User: A tyrosine, with a ring to lean on and a hydroxyl for hydrogen bonding, sits in a helix at the site of interest on aminoglycoside 3-N-acetyltransferase I from Dinghuibacter silviterrae. The binder is a nanobody, and both chains are numbered sequentially, not by an antibody scheme.

The target sequence is: MLSARDLSMFSDLLEVLAEAFGGPFGGSTGSAALLGKPHFLAVVALDGLRVVGGLTSYMLESYTSSRPLLYVYDLAVASAYRRQGIGTGLIRFITAYGRENGFEEIFVQAHRADSYALDFYRRAGATSEEDVVQFSFSL

The starting nanobody is: DVQLVESGGGVVQPGGSLRLSCVASGYISGIDVMGWYRQAPGKEREKVAHIFFNGFITYADSAKGRFTISRDESKNTVYLQMNSLRPEDTAAYYCRAFDVVTLTTYWGQGTLVTVSS

Folding the sequences together gives this model.
């Protein structure tokens, strides 16, 4: 779990995410400011001092429950470190964190065509909600 | 070794106010979630409020609008300001510290709050 002062590790995480999801993430002051926001959480997996994976997430307050939700936005493991249980370890960490701190649910989205991600989340113990369609409005 | 010492409990009349304090000692400063829980006689211990290392705050429904959690990191102290107290707020109040790195929970000994006329 990173604090606002962990900017170099956060930059390293952004590089892992950029590799995994294609395209550069900005290393701007906007990225640094986000790490200081109370609703944003970043978790890194380390090999020594090297960031080898991680996740980004958002705490969502609910107006129907006193228990917040935890939205995992991106999760990735560096390509050289895959298939070593790091992704499973990240999920186990964030679920224990959420359980111990009164979160109602952790949720994550994956593209239907991303069979690797779907298989990963199912093996990690997630259940899918397939009756919901995501819509967007271009602005 | 982490130790939590609560203070500020006592007897107040309905509508009164109390401020609870929890001083942490031996706690290695890091990433944590601090909070207050309470247990009335014959009831299960329940969450009152959490304050996270990044400033995020959550309240139980029973506490919203009346109680305020805060912390002073320079004194390793977490506070619970309790206003508009009701007889149903009568309970032992416990400080809780959760170390995010070790996933370990620590409890204080509790401080008694009694709301009666």
């Amino acid at each position: 779990m990173l604090s606002a002062r962990d900017l170099s590790m956060f930059s390293d995480l952004l590089e892992v995410l950029a590799e995994a999801f294609g395209g550069p993430f900005g290393g701007s002051t906007g990225s640094a400011a986000l790490l200081g926001k109370p609703h944003f959480l970043a978790v890194v997996a380390l090999d020594g001092l090297r960031v080898v994976g991680g996740l980004t997430s958002y705490m969502l307050e609910s107006y129907t429950s006193s228990r917040p939700l935890l939205y995992v936005y991106d999760l990735a493991v560096a390509s050289a470190y895959r298939r070593q249980g790091i992704g499973t370890g990240l999920i186990r960490f964030i679920t224990a964190y959420g359980r111990e701190n009164g979160f109602e649910e952790i949720f994550v989205q994956a593209h239907r065509a991303d069979s690797y991600a779907l298989d990963f989340y199912r093996r990690a113990g997630a259940t899918s909600e397939e009756d919901v369609v995501q819509f967007s409005f271009s602005l | 070794d982490v130790q939590l010492v609560e203070s500020g409990g006592g007897v107040v009349q309905p509508g009164g106010s109390l401020r609870l304090s929890c001083v942490a000692s031996g706690y290695i400063s890091g990433i944590d979630v601090m909070g207050w829980y309470r247990q009335a006689p014959g009831k299960e211990r329940e969450k009152v409020a959490h304050i996270f290392f990044n400033g995020f705050i959550t309240y139980a429904d029973s506490a919203k609008g009346r109680f305020t959690i805060s912390r002073d990191e320079s004194k390793n102290t977490v506070y619970l300001q309790m206003n508009s107290l009701r007889p149903e707020d009568t309970a032992a109040y416990y400080c809780r510290a959760f170390d995010v790195v070790t996933l370990t929970t620590y409890w204080g000994q509790g401080t008694l709050v009694t709301v009666s006329s």

How should I read the comparisons?

Expert: All structures and outcomes here are computed, and no experiment supports what is said about binding. Each trial mutates the running best and is compared with it. The starting nanobody has no reliable placement on the target.

User: What does p.Phe56Gln do in the binder's CDR2?

Expert: It is predicted to impair binding. An aromatic ring gives way to a polar amide, but neither version docks convincingly, so no contact can explain the difference. The starting design remains the running best.

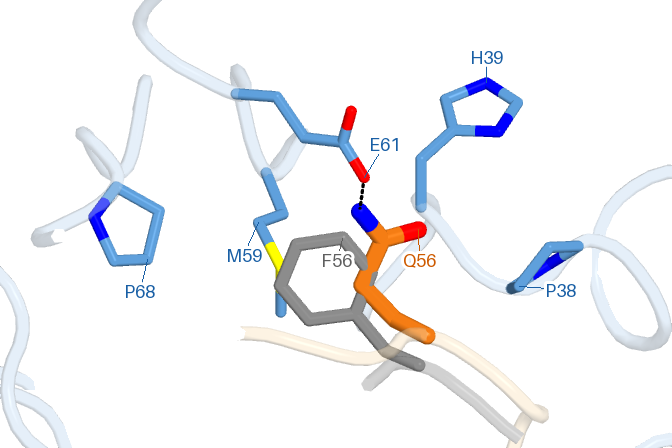
Close-up of p.Phe56Gln near target Pro38, His39, Met59, Glu61 and Pro68, with the old side chain gray, the new one orange and target residues blue. Here and below, any dashes link polar atoms that lie close in one sampled model; the text goes by what most predictions agree on, which may be fewer bonds.

User: And p.Leu103Ile, in CDR3?

Expert: Computed binding goes down. Isoleucine is about as hydrophobic as leucine but branches closer to the backbone. With the pose uncertain both before and after, the cause stays open, and the leucine is kept.

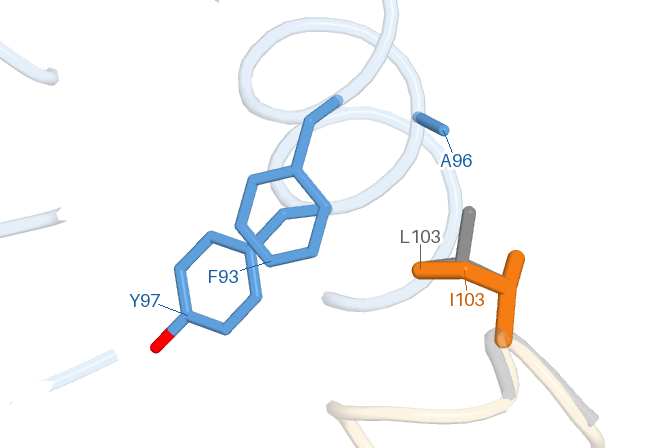
The binder's p.Leu103Ile beside target Phe93, Ala96 and Tyr97.

User: What about p.Phe52Gln in CDR2 together with p.Val100Ile in CDR3?

Expert: The pair is inferior by the score. One mutation removes a ring and the other lengthens a small hydrophobic side chain. There is still no dependable pose, and their effects cannot be separated. Neither is carried forward.

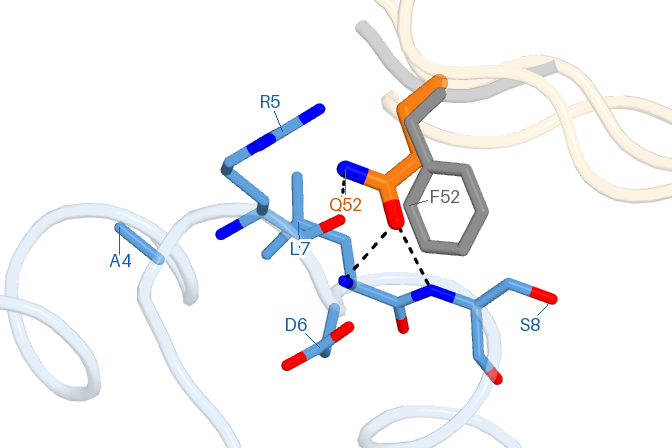
The p.Phe52Gln site with target Ala4, Arg5, Asp6, Leu7 and Ser8, the old binder laid onto the new pose.

User: How does p.Asn54Thr fare in CDR2?

Expert: It is predicted to improve binding and becomes the running best. A credible pose now appears, in which the binder's Thr54 hydrogen-bonds to the backbone of target Pro38 and rests against Pro38 and Met59. Threonine carries both a hydroxyl and a methyl group, which plausibly suits a spot where a backbone carbonyl lies among nonpolar side chains.

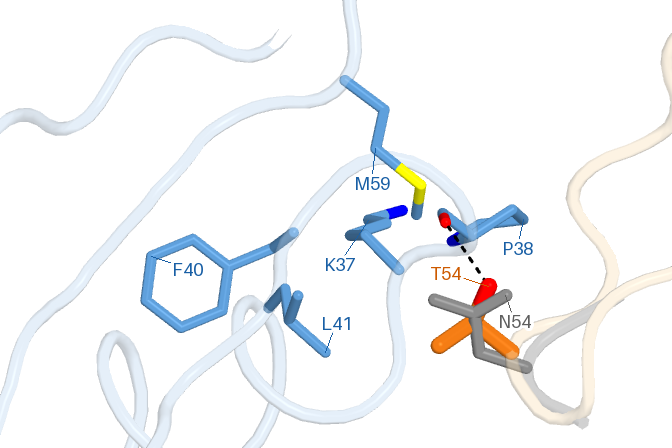
Close-up of p.Asn54Thr among target Lys37, Pro38, Phe40, Leu41 and Met59.

User: What happens with p.Tyr59Glu in CDR2 plus p.Phe98Glu in CDR3?

Expert: Computed binding goes down sharply, and the model can no longer place the nanobody with confidence. In the running best, binder Tyr59 only grazes target Ser66, while binder Phe98 lies against target Glu100 and Asn101. A glutamate at 98 would give up that packing and bring negative charge near Glu100. That is a plausible cost, but either mutation could be responsible, and both are dropped.

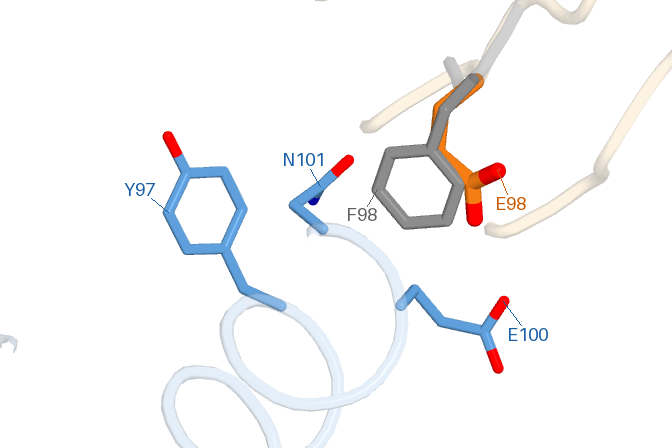
The p.Phe98Glu site near target Tyr97, Glu100 and Asn101, the variant laid onto the earlier design's pose.

User: And p.Tyr59Ser on its own?

Expert: It is inferior by the score, and again the pose becomes uncertain. The tyrosine's faint contact with target Ser66 hardly explains that. Its ring may support the nanobody's own structure, which would also fit the glutamate trial, but this is an inference. Tyr59 stays.

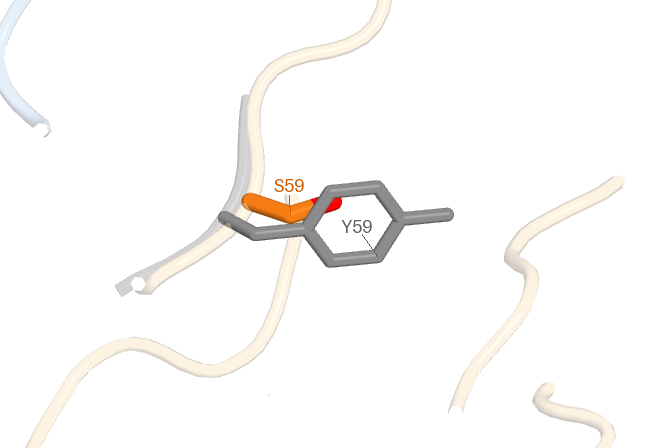
Close-up of p.Tyr59Ser, with no target residue near enough to draw.

User: What does p.Ile28Thr do in CDR1?

Expert: Computed binding goes up by a large margin, making this the running best. Neither isoleucine nor threonine keeps a steady contact with the target here. The gains appear further along the loop: the backbone of binder Ile31 hydrogen-bonds to target Arg5, and binder Asp32 forms a salt bridge with Arg5 and a hydrogen bond to target Tyr97. The smaller, more polar residue may let CDR1 settle differently, so the effect seems indirect.

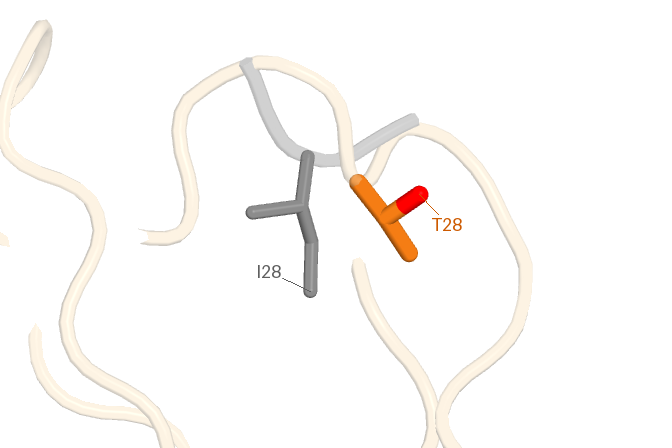
Close-up of p.Ile28Thr, where no target residue lies within drawing range.

User: How about p.Asp32Asn in CDR1 with p.Thr105Ser in CDR3?

Expert: This pair is superior by the score, and both mutations enter the running best. Binder Asn32 keeps the hydrogen bond and packing with target Tyr97 but, being neutral, loses the salt bridge to Arg5. The hydrogen bond from binder Ile31 to Arg5 also goes, and binder Phe53 trades Arg5 for target Met1 and Leu2. Binder Ser105 just brushes target Glu100, as the threonine does.

Nonpolar contact with the target's N-terminus may more than repay the lost polar bonds, though neither mutation can be credited alone. A salt bridge is not automatically worth preserving.

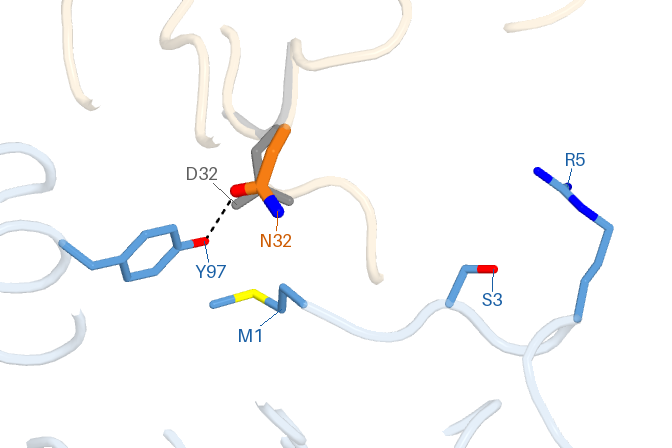
The binder's p.Asp32Asn with target Met1, Ser3, Arg5 and Tyr97.

User: What does p.Phe52Met do in CDR2?

Expert: It is predicted to impair binding substantially. The binder's Phe52 nestles among target Met59, Tyr97, Asn101 and Phe103. Methionine still reaches Met59 and Phe103 but loses Tyr97 and Asn101, and binder His50 loses its hydrogen bond to the Asn101 backbone. A flexible chain apparently cannot span this site as a broad, flat ring does, so the phenylalanine stays.

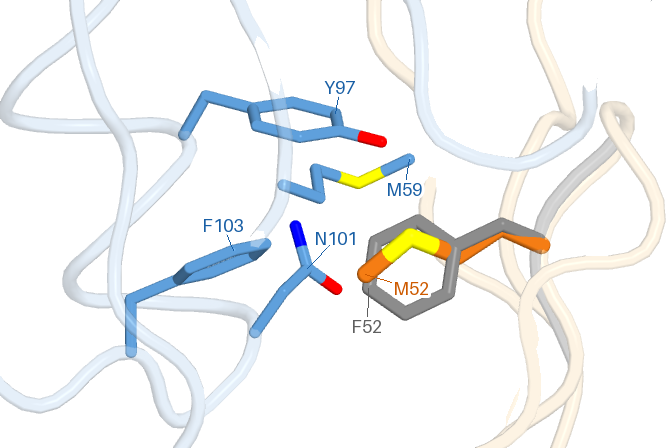
Close-up of p.Phe52Met amid target Met59, Tyr97, Asn101 and Phe103.

User: And p.Leu103Phe in CDR3?

Expert: The variant is far inferior by the score and is set aside. Binder Leu103 sits against target Phe93, whereas the phenylalanine version has no trustworthy pose. Pairing two rings might sound attractive, but the larger, stiffer side chain may not fit. Since isoleucine also fares worse, on the starting design, leucine's particular shape seems to matter.

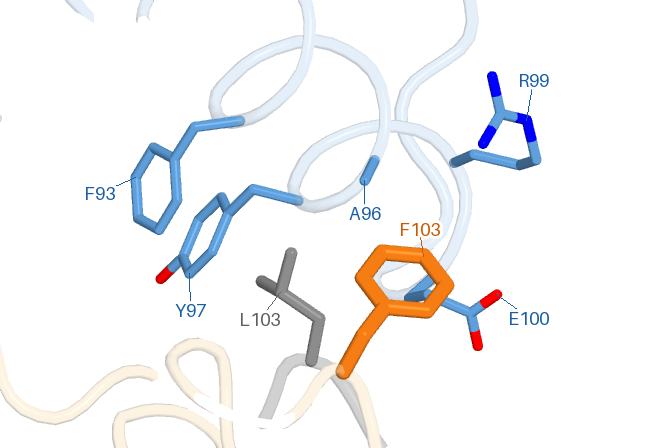
The p.Leu103Phe site by target Phe93, Ala96, Tyr97, Arg99 and Glu100, the variant laid onto the earlier design's pose.

User: What follows from p.Arg96Tyr, at the base of CDR3?

Expert: Computed binding goes down steeply, so the arginine is retained. Binder Arg96 hydrogen-bonds to the backbone of target Glu100 and to Asn101, at the end of a helix. Exposed carbonyls at a helix end generally welcome a long, positively charged donor. Tyrosine probably cannot reproduce that arrangement, and its variant finds no settled position.

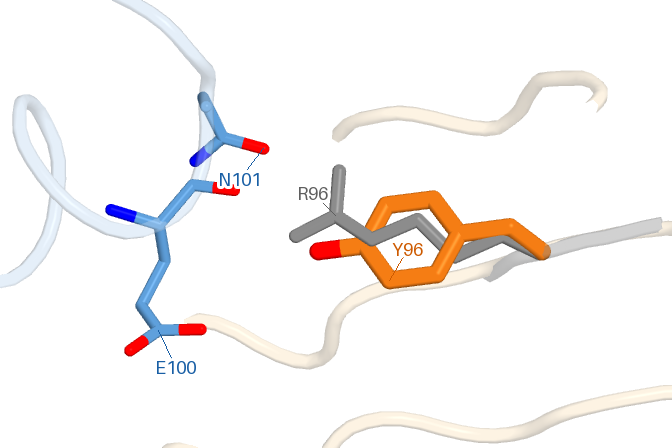
The p.Arg96Tyr site facing target Glu100 and Asn101, the variant laid onto the earlier design's pose.

User: How does p.Phe52Tyr compare?

Expert: It is far inferior by the score, and is not kept. The phenylalanine's contacts with target Met59, Tyr97, Asn101 and Phe103 give way to an undefined pose. Only a hydroxyl is added, so the site may lack room or a hydrogen-bond partner for it. Taken with the methionine and glutamine trials, this suggests a preference for a plain, nonpolar ring.

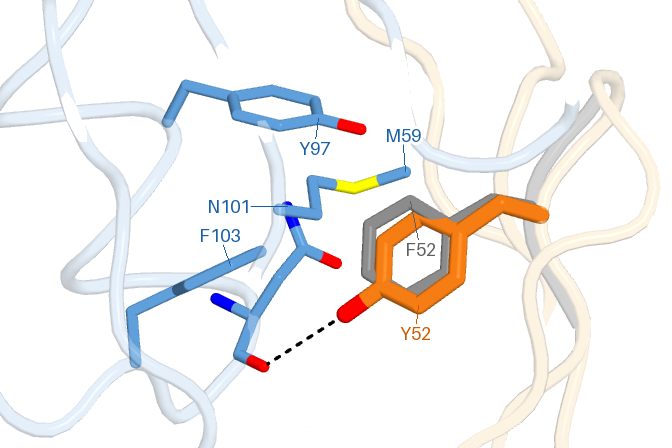
Close-up of p.Phe52Tyr with target Met59, Tyr97, Asn101 and Phe103.

User: What about p.Val33Gln in CDR1?

Expert: It is predicted to impair binding severely. Binder Val33 fits against target Asn101, and with glutamine the docking becomes unreliable. An amide could in principle pair with asparagine, but binder His50, Phe52, Arg96 and Phe98 also gather around Asn101, so a longer side chain may crowd them. The valine remains.

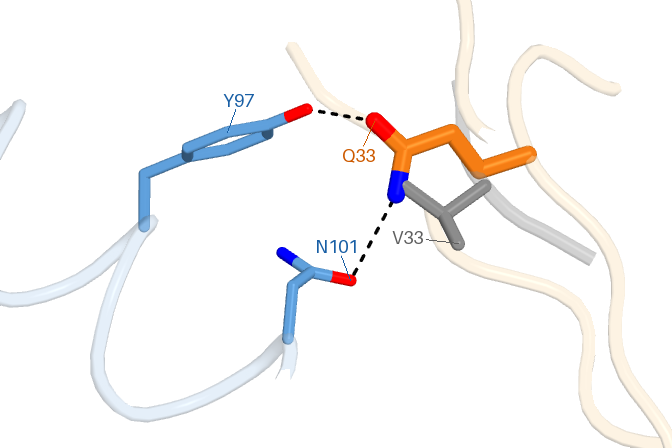
The binder's p.Val33Gln next to target Tyr97 and Asn101.

User: And p.Phe56Asn in CDR2?

Expert: Computed binding goes down a long way, and no convincing pose survives. In the running best, which is unchanged, binder Phe56 covers target Pro38, His39, Met59, Glu61 and Pro68. Prolines and methionine make good partners for an aromatic face. A polar amide probably cannot cover that patch, which also fits the earlier result with glutamine.

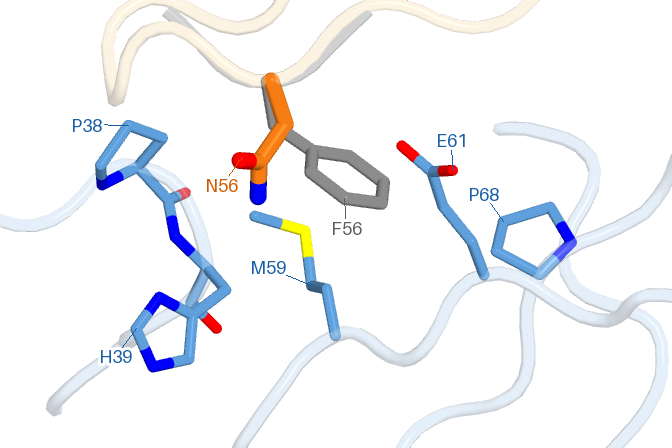
The p.Phe56Asn site with target Pro38, His39, Met59, Glu61 and Pro68, the variant laid onto the earlier design's pose.

User: What do p.Gly55Arg in CDR2 and p.Ser105His in CDR3 do together?

Expert: They are predicted to impair binding greatly, and neither is kept. Binder Arg55, like the glycine, hardly meets target Pro38. Binder His105 gains a hydrogen bond and packing with target Glu100, but binder Leu103 loses its contact with target Phe93. The histidine may displace CDR3, or the CDR2 turn may need glycine's flexibility; the trial cannot distinguish these. A new hydrogen bond does not guarantee a better interface.

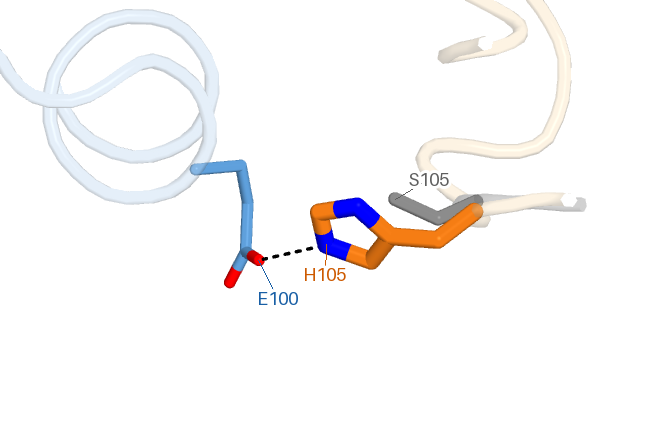
Close-up of p.Ser105His beside target Glu100.

User: Which design is the best overall?

Expert: The one carrying p.Ile28Thr, p.Asp32Asn, p.Asn54Thr and p.Thr105Ser. It is far superior to the start by the score, although its predicted interface is only moderately confident.

Its sequence is: DVQLVESGGGVVQPGGSLRLSCVASGYTSGINVMGWYRQAPGKEREKVAHIFFTGFITYADSAKGRFTISRDESKNTVYLQMNSLRPEDTAAYYCRAFDVVTLTSYWGQGTLVTVSS

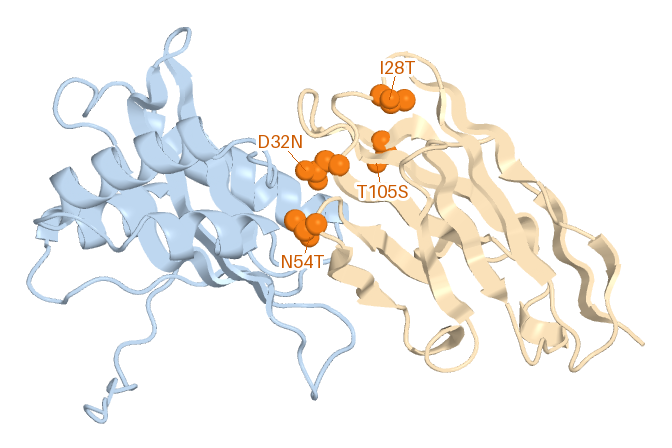
The whole final complex, with the target pale blue, the binder pale orange and side chains that differ from the start as orange spheres.

User: So what does this target want from a binder?

Expert: The predictions favor nonpolar packing edged with hydrogen bonds, several of them to the target's backbone. In CDR2, that means phenylalanine at 52 between target Met59, Tyr97, Asn101 and Phe103, another at 56 over the Pro38 and Pro68 loops, and threonine at 54 bonding to Pro38. Binder Phe53 covers the target's N-terminus and Leu41, though it is never varied.

Along the target helix, the model favors Arg96 and His50 as hydrogen-bond partners for its end, compact Val33 against Asn101, and Asn32 bonding to Tyr97. Binder Phe98, Val100 and Leu103 supply packing, with the leucine on target Phe93. Away from the main contacts, it prefers threonine at 28 and tyrosine at 59.

The predictions argue against polar replacements for the CDR2 rings, even an added hydroxyl at 52, and against bulkier side chains at 33 or 103. Acidic residues at 59 and 98, and large ones at 55 and 105, are also disfavored as pairs, though only the combinations are tried.